Biochemist: Which surface of this bacterial phosphotransferase does the nanobody cover? These are the starting sequences.

Target: MNSNQQAANHQPQIIMITGNMAAGKSTAAQSLAERLPKSVHLRGDIFRRMIVNGQAEMALNLSAEAYQQLQLRYHLAAMAARQYLQAGFTVVYQDIIIGSALSEVVAAFHDVPLSAIVLCPQAEVVAARDAARSKTGYANETMVYAFDRILRTETPRLGYWLDSTHLTVQETVDRILANLQNE

Nanobody: QVQLQESGGGLVQPGGSLRLSCAASGRTFSDDAEGWFRQAPGKGREFVASIFSGYGIIDYTDSVKGRFTISRDNAKNTMYLQMNNLKPEDTATYYCARFEFDDDDDDEVEDEHWGQGTQVTVSS

In silico complex, binder last:
């Protein structure tokens, strides 16, 4: 009986991929999942778009309701991830989880195997690439720098922070896989 | 078709306040990013403030932090910029913008929509 290989094939985990805007999170998550024998690519942005009416209003400080709705979306993603994990899948959970939310979401997974990956390419390089290829230069710069500021100055240094500025998708995935083997 | 209409600009003395409004008509995009930009004569358009409602993020350029407040009223599909303690350096044409995301990618902006602008003049 090949129990060690079966145990290795049934050692599912959650691999969380977050990072700044336009960091290639979706492409890296999909490519990583394709290299795993039993896997799910869970896109957290699905839950962001489900509220049709009643989205909380934004004000100077995040209102209590807006905060609760943000936490609800992370909670729904965590529930989905746990169900797939219990079914024996490794879950590649992709989302934008920056600022203090990173600590909260990581803590929500305290009782399961979790590897947190933070893609942090240089904002200037990402913004310049997109401006050269996009008609939406003002929007792209605004978003990239805003997310990068939160990521670098307000986000706890939890997990494996990977500077992917000069990495291809495959090189990024290779680095993530190497990190997972060292845990 | 999305159209944006700014209002609330005007002439104000240093230290005064104004509230700009940006009313959107057309299709609803309540999960899109929204922002205020300004352009002084002879200068490029610069970022002032933004709301990323889908992520719970509000951002400001350094020179307006603590003085300007961006907010949104979803029922009226209207974004606001409350400008307090105005300075002559805030004199500019103010534009509102909305940014539509690609829903199947790394949250890249697919489209931009801009208002026509409203003048804010802070007399010294």
């Amino acid at each position: 009986m090949n129990s060690n290989q079966q145990a290795a094939n049934h050692q599912p985990q959650i691999i969380m991929i977050t990072g700044n805007m336009a960091a290639g999170k979706s492409t890296a998550a999909q490519s990583l999942a394709e290299r795993l024998p039993k896997s799910v690519h869970l896109r957290g942005d699905i839950f962001r778009r489900m509220i049709v009416n009643g989205q909380a209003e934004m004000a100077l400080n995040l209102s209590a309701e807006a905060y609760q709705q943000l936490q609800l979306r992370y909670h729904l993603a965590a529930m989905a991830a746990r169900q797939y994990l219990q079914a024996g899948f490794t879950v590649v959970y992709q989302d934008i989880i920056i600022g203090s939310a990173l600590s909260e979401v990581v803590a929500a997974f305290h009782d399961v195997p979790l590897s947190a990956i933070v893609l942090c390419p240089q904002a200037e390089v990402v913004a310049a690439r997109d401006a050269a290829r996009s008609k939406t230069g003002y929007a792209n710069e605004t978003m990239v720098y805003a997310f990068d500021r939160i990521l670098r100055t307000e986000t706890p240094r939890l997990g494996y922070w990977l500077d992917s500025t000069h990495l291809t998708v495959q090189e990024t995935v290779d680095r993530i896989l190497a990190n997972l083997q060292n845990e | 078709q999305v159209q944006l209409q700014e209002s609330g600009g005007g002439l104000v003395q240093p230290g005064g306040s104004l509230r700009l409004s940006c009313a959107a008509s057309g299709r609803t995009f309540s999960d899109d990013a929204e922002g205020w930009f300004r352009q002084a004569p002879g200068k490029g358009r610069e970022f002032v403030a933004s709301i990323f409602s889908g992520y719970g993020i509000i951002d400001y350029t350094d020179s307006v932090k603590g003085r300007f407040t961006i907010s949104r009223d979803n029922a009226k599909n209207t974004m606001y910029l409350q400008m307090n303690n105005l300075k002559p350096e805030d004199t500019a044409t103010y534009y509102c913008a909305r940014f539509e995301f690609d829903d199947d990618d790394d949250d890249e902006v697919e489209d931009e929509h801009w208002g026509q602008g409203t003048q804010v003049t802070v007399s010294s």

Structural biologist: It spans a basic patch at the target's R48 and R49, a nonpolar stretch from Y138 to F147, and loops around G24 and M58. Numbering is sequential along each chain, without an antibody scheme. All structures and binding effects here are predictions, not experimental results.

Biochemist: What does A33V do in the binder's CDR1?

Structural biologist: Predicted affinity is about unchanged, so the starting design remains the parent, the best so far. Valine reaches the target's M143, where alanine had no lasting contact, but binder F52 loses target A146, possibly cancelling the gain.

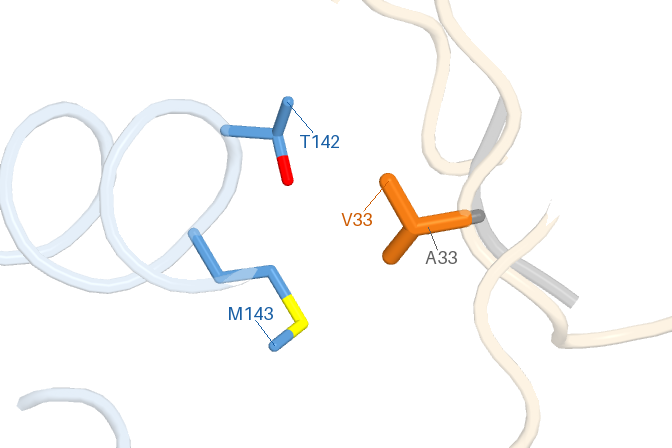
A33V beside target T142 and M143, with the old side chain gray, the new one orange and target residues blue. Throughout, dashed lines are the polar contacts of just the one model drawn; only those that persist from model to model count as bonds in the text.

Biochemist: And S30N, F52Y and F99Q, spread across the CDRs?

Structural biologist: That variant underperforms badly in silico, with no reliable binding arrangement. In the parent, S30 hydrogen-bonds to target Q55, F52 rests against target M143, A146 and F147, and F99 against target A139. Adding polar groups at those nonpolar contacts may be costly, but no replacement can be blamed individually.

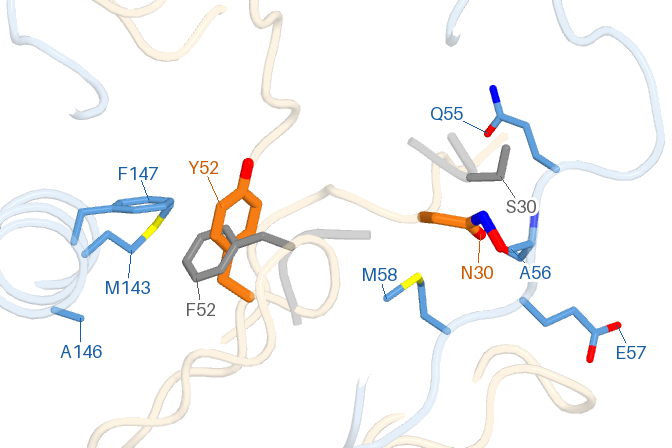
F52Y and S30N with target Q55, M143, A146 and F147.

Biochemist: What about I58V in CDR2?

Structural biologist: It is level by the score and is not kept. The shorter valine loses touch with target M58, while binder S53 picks that residue up, perhaps compensating.

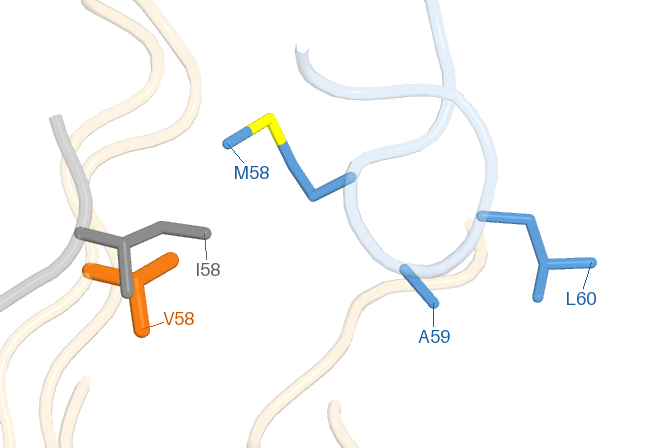
I58V near target M58, A59 and L60.

Biochemist: How do D31N, G54D and F99L fare together?

Structural biologist: Predicted affinity is much higher, and this variant becomes the parent. In CDR2, D54 keeps glycine's backbone hydrogen bond to target R73 and adds a salt bridge to target R48. In CDR3, leucine contacts target M21, N140 and M143 as well as the A139 that phenylalanine touched. Position 31 in CDR1 stays marginal. Charge pairing and a better nonpolar fit are plausible reasons, but the binder also shifts, and the credit cannot be divided.

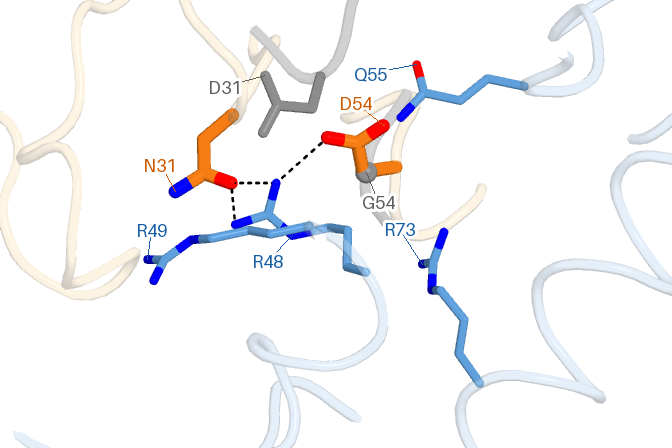
G54D and D31N with target R48, R49, Q55 and R73.

Biochemist: What happens with S30D in CDR1?

Structural biologist: It is expected to be a weaker binder. Serine only grazes target R48, whereas aspartate makes a backbone hydrogen bond there and a salt bridge with target R49. Binder F47 loses target A146, but the contacts do not really explain the decline.

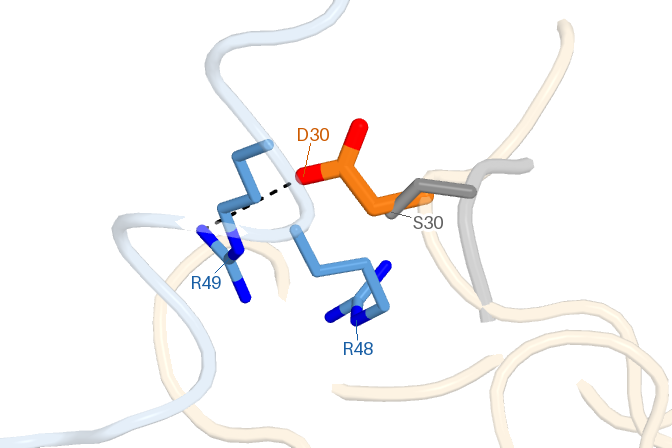
S30D beside target R48 and R49.

Biochemist: And S30D combined with V109I and E110L in CDR3?

Structural biologist: This variant is inferior by the score. D30 now only brushes the target's arginines, and isoleucine touches target T136 and N140 just as valine does. L110 loses glutamate's backbone hydrogen bond with target K135. Since S30D underperforms alone, the CDR3 replacements need not be responsible.

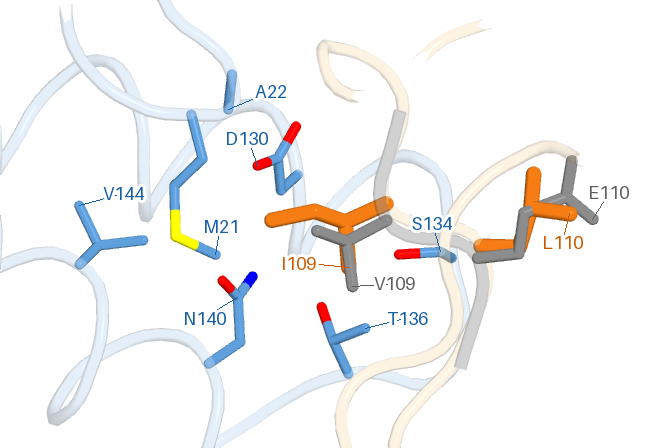
V109I and E110L near target S134, T136 and N140.

Biochemist: What does I57L do in CDR2?

Structural biologist: It outperforms the parent in silico and takes its place. Leucine retains isoleucine's contacts with target I98 and F147 and also reaches target I150, so its different branching seems to suit this hydrophobic patch. Binder N31, D32 and F52 also engage target R48, D32 through a salt bridge.

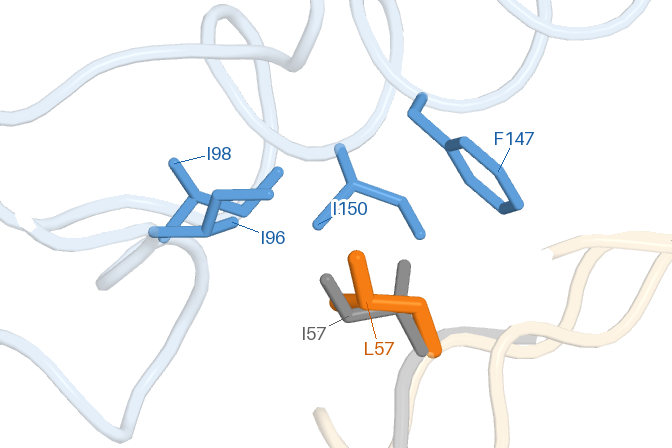
I57L among target I96, I98, F147 and I150.

Biochemist: How about G35P in CDR1, with I51G and L57R in CDR2?

Structural biologist: Predicted affinity is far lower, and no dependable pose emerges. In the parent, G35 skims target M143, I51 leans on target M58, and L57 sits in the hydrophobic patch. Proline could distort the fold, glycine removes packing, and arginine brings charge to a nonpolar site. Any of these might be the cause.

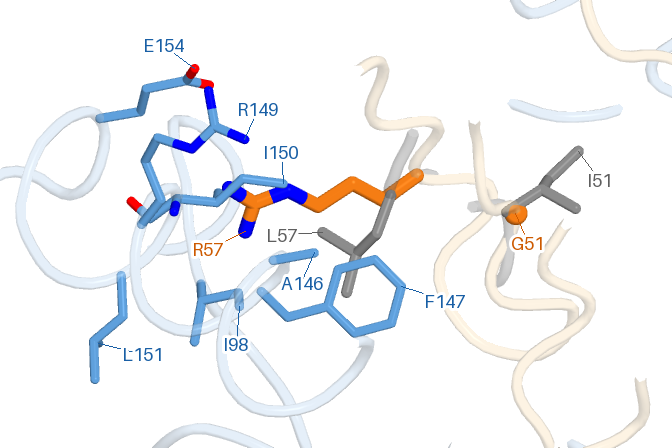
L57R and I51G laid onto the parent's pose, with target I98, F147 and I150.

Biochemist: What comes of D54A in CDR2, with D106E and D111E in CDR3?

Structural biologist: The variant underperforms in silico. Alanine keeps the backbone bond to target R73 but cannot form a salt bridge with target R48. E106 gives up aspartate's bridges to target R48 and R49 and lies near the target's acidic D45 and D95. Position 111 still touches target K135. Lost charge pairing is a likely explanation, though no replacement is isolated.

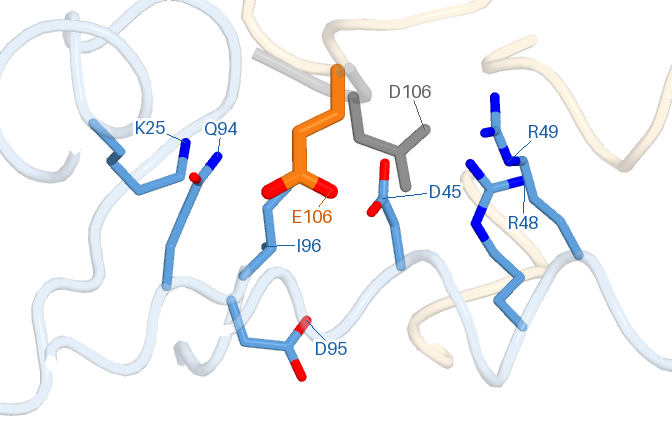
D106E with target D45, R48, R49 and D95.

Biochemist: And Y55F and L57Y in CDR2, plus D107E in CDR3?

Structural biologist: That is expected to be a much weaker binder. F55 keeps target I96 but trades target R48 for L70. Y57 retains leucine's contacts and adds a hydrogen bond to the backbone of target I98. Like aspartate, E107 bonds to the target backbone from G24 to S26 and pairs with target K25. Binder N31 and D32 lose their bonds to R48, which may contribute, but the contacts leave the size of the drop unexplained.

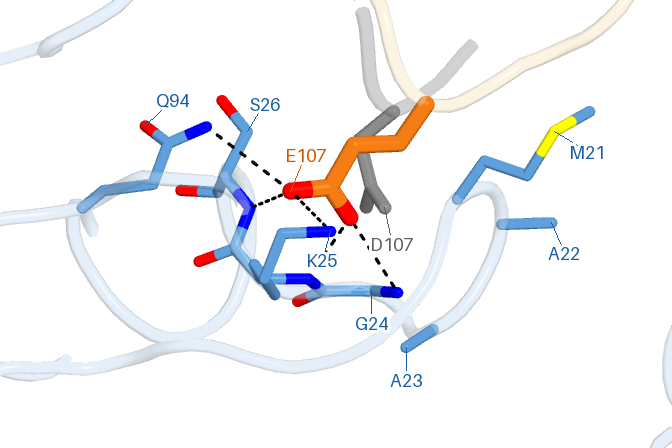
D107E with target A22, G24, K25, S26 and Q94.

Biochemist: What does I51K do in CDR2?

Structural biologist: Predicted affinity is lower. Lysine forms a salt bridge with target E57 and a hydrogen bond to the backbone of target M58, replacing isoleucine's nonpolar contact with that methionine. These probably fail to repay the lost packing, and binder N31 and D32 again release target R48.

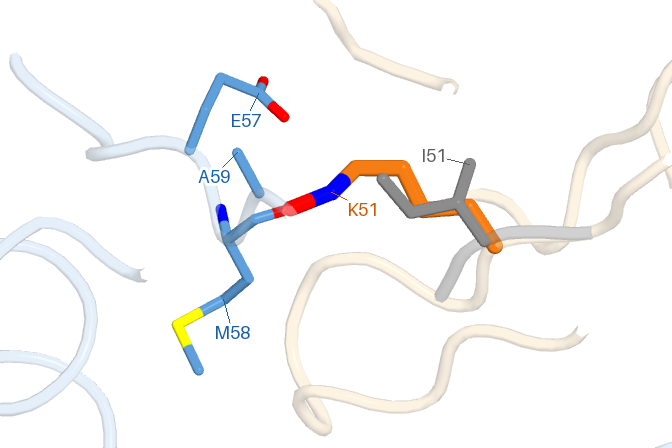
I51K beside target E57, M58 and A59.

Biochemist: What about V109D in CDR3?

Structural biologist: It is far inferior by the score, with no trustworthy placement on the target. Valine nestles against target T136 and N140. Aspartate may be hard to bury there, especially from an already acidic loop.

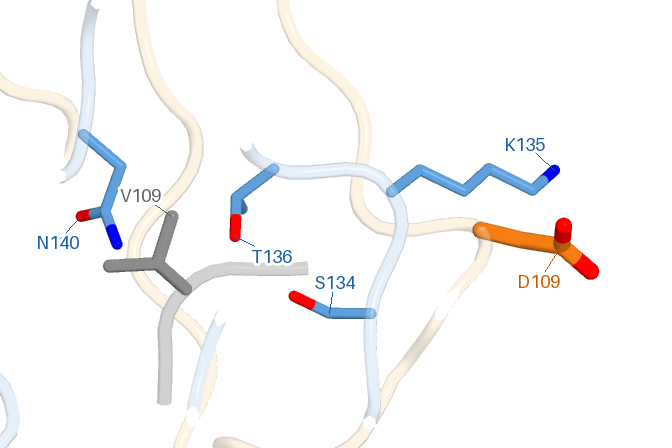
V109D laid onto the parent's pose, near target T136 and N140.

Biochemist: And D32T in CDR1?

Structural biologist: A weaker binder is expected. Threonine makes no lasting contact where aspartate pairs with target R48, and binder F52 and Y55 also lose that arginine. The charge may help organize this part of the interface.

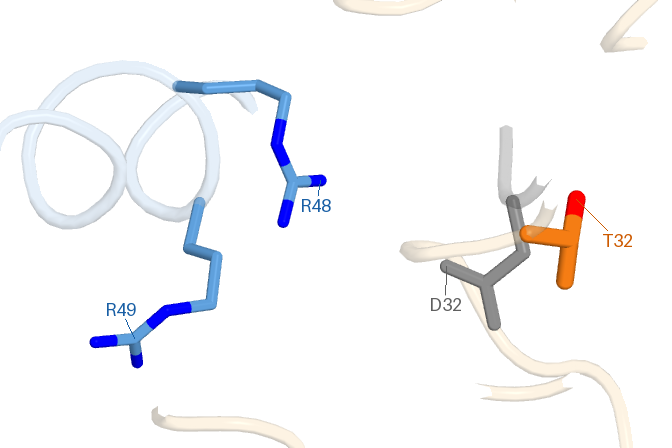
D32T near target R48 and R49.

Biochemist: How does A97Y fare at the base of CDR3?

Structural biologist: It underperforms by a wide margin in silico. Alanine lightly touches target A139 and M143. Tyrosine presses against A139, while binder F37 loses M143 and binder D32 and F52 lose target R48. The large ring may be pushing the surfaces out of register.

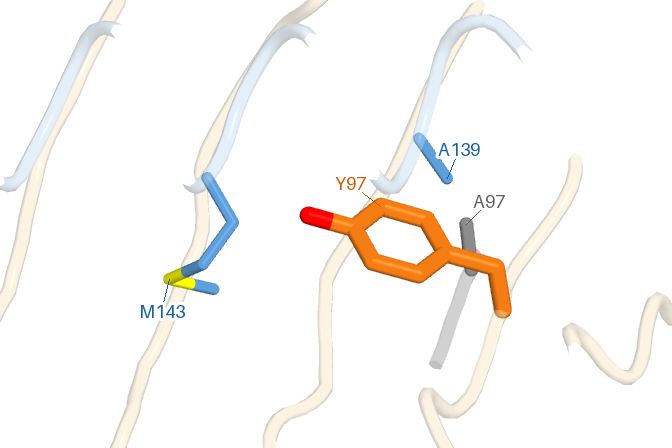
A97Y beside target A139 and M143.

Biochemist: What does E108T do in CDR3?

Structural biologist: Predicted affinity is essentially the same, and the parent stays. Glutamate only skirts target R133 and threonine has no steady partner, so this position appears to contribute little.

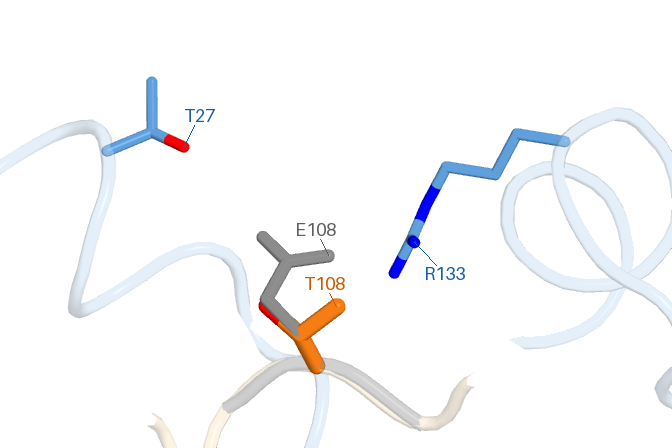
E108T with target T27 and R133.

Biochemist: Which design is best overall?

Structural biologist: The one carrying D31N, G54D, F99L and I57L. Its predicted affinity is far higher than the starting design's, and its interface is modelled with confidence.

Final nanobody: QVQLQESGGGLVQPGGSLRLSCAASGRTFSNDAEGWFRQAPGKGREFVASIFSDYGLIDYTDSVKGRFTISRDNAKNTMYLQMNNLKPEDTATYYCARLEFDDDDDDEVEDEHWGQGTQVTVSS

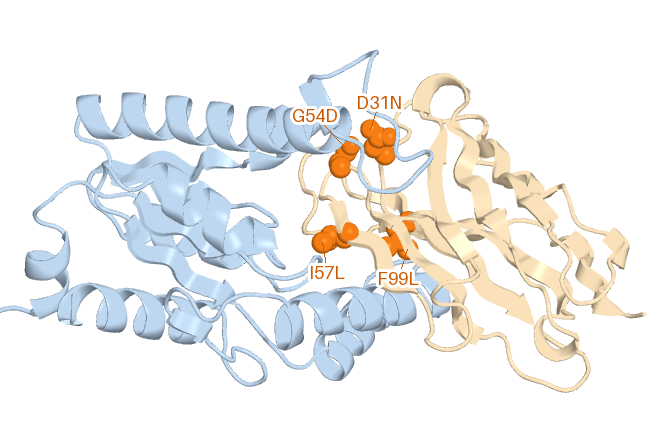
The final complex, target pale blue and binder pale orange, with side chains that differ from the start as orange spheres.

Biochemist: So what does this target want from a binder?

Structural biologist: The predictions favor well-placed acidic residues alongside fitted hydrophobic ones. Binder aspartates 32, 54 and 106 surround target R48, and D107 holds the target's K25 and the neighboring backbone. Binder L57 covers target I98, F147 and I150, I51 meets target M58, and V109 meets target T136. Binder L99 and framework F37, F47 and W114 line the target helix running through A139 and M143. Support is most direct for D32, I51, L57 and V109, where single replacements are compared.

On the binder, the predictions argue against charge at 51 or 109, a bulky ring at 97, and removing the acid at 32, while modest changes at 33, 58 and 108 are tolerated. An extra salt bridge is not enough by itself, as S30D and I51K each add one and still lower predicted affinity.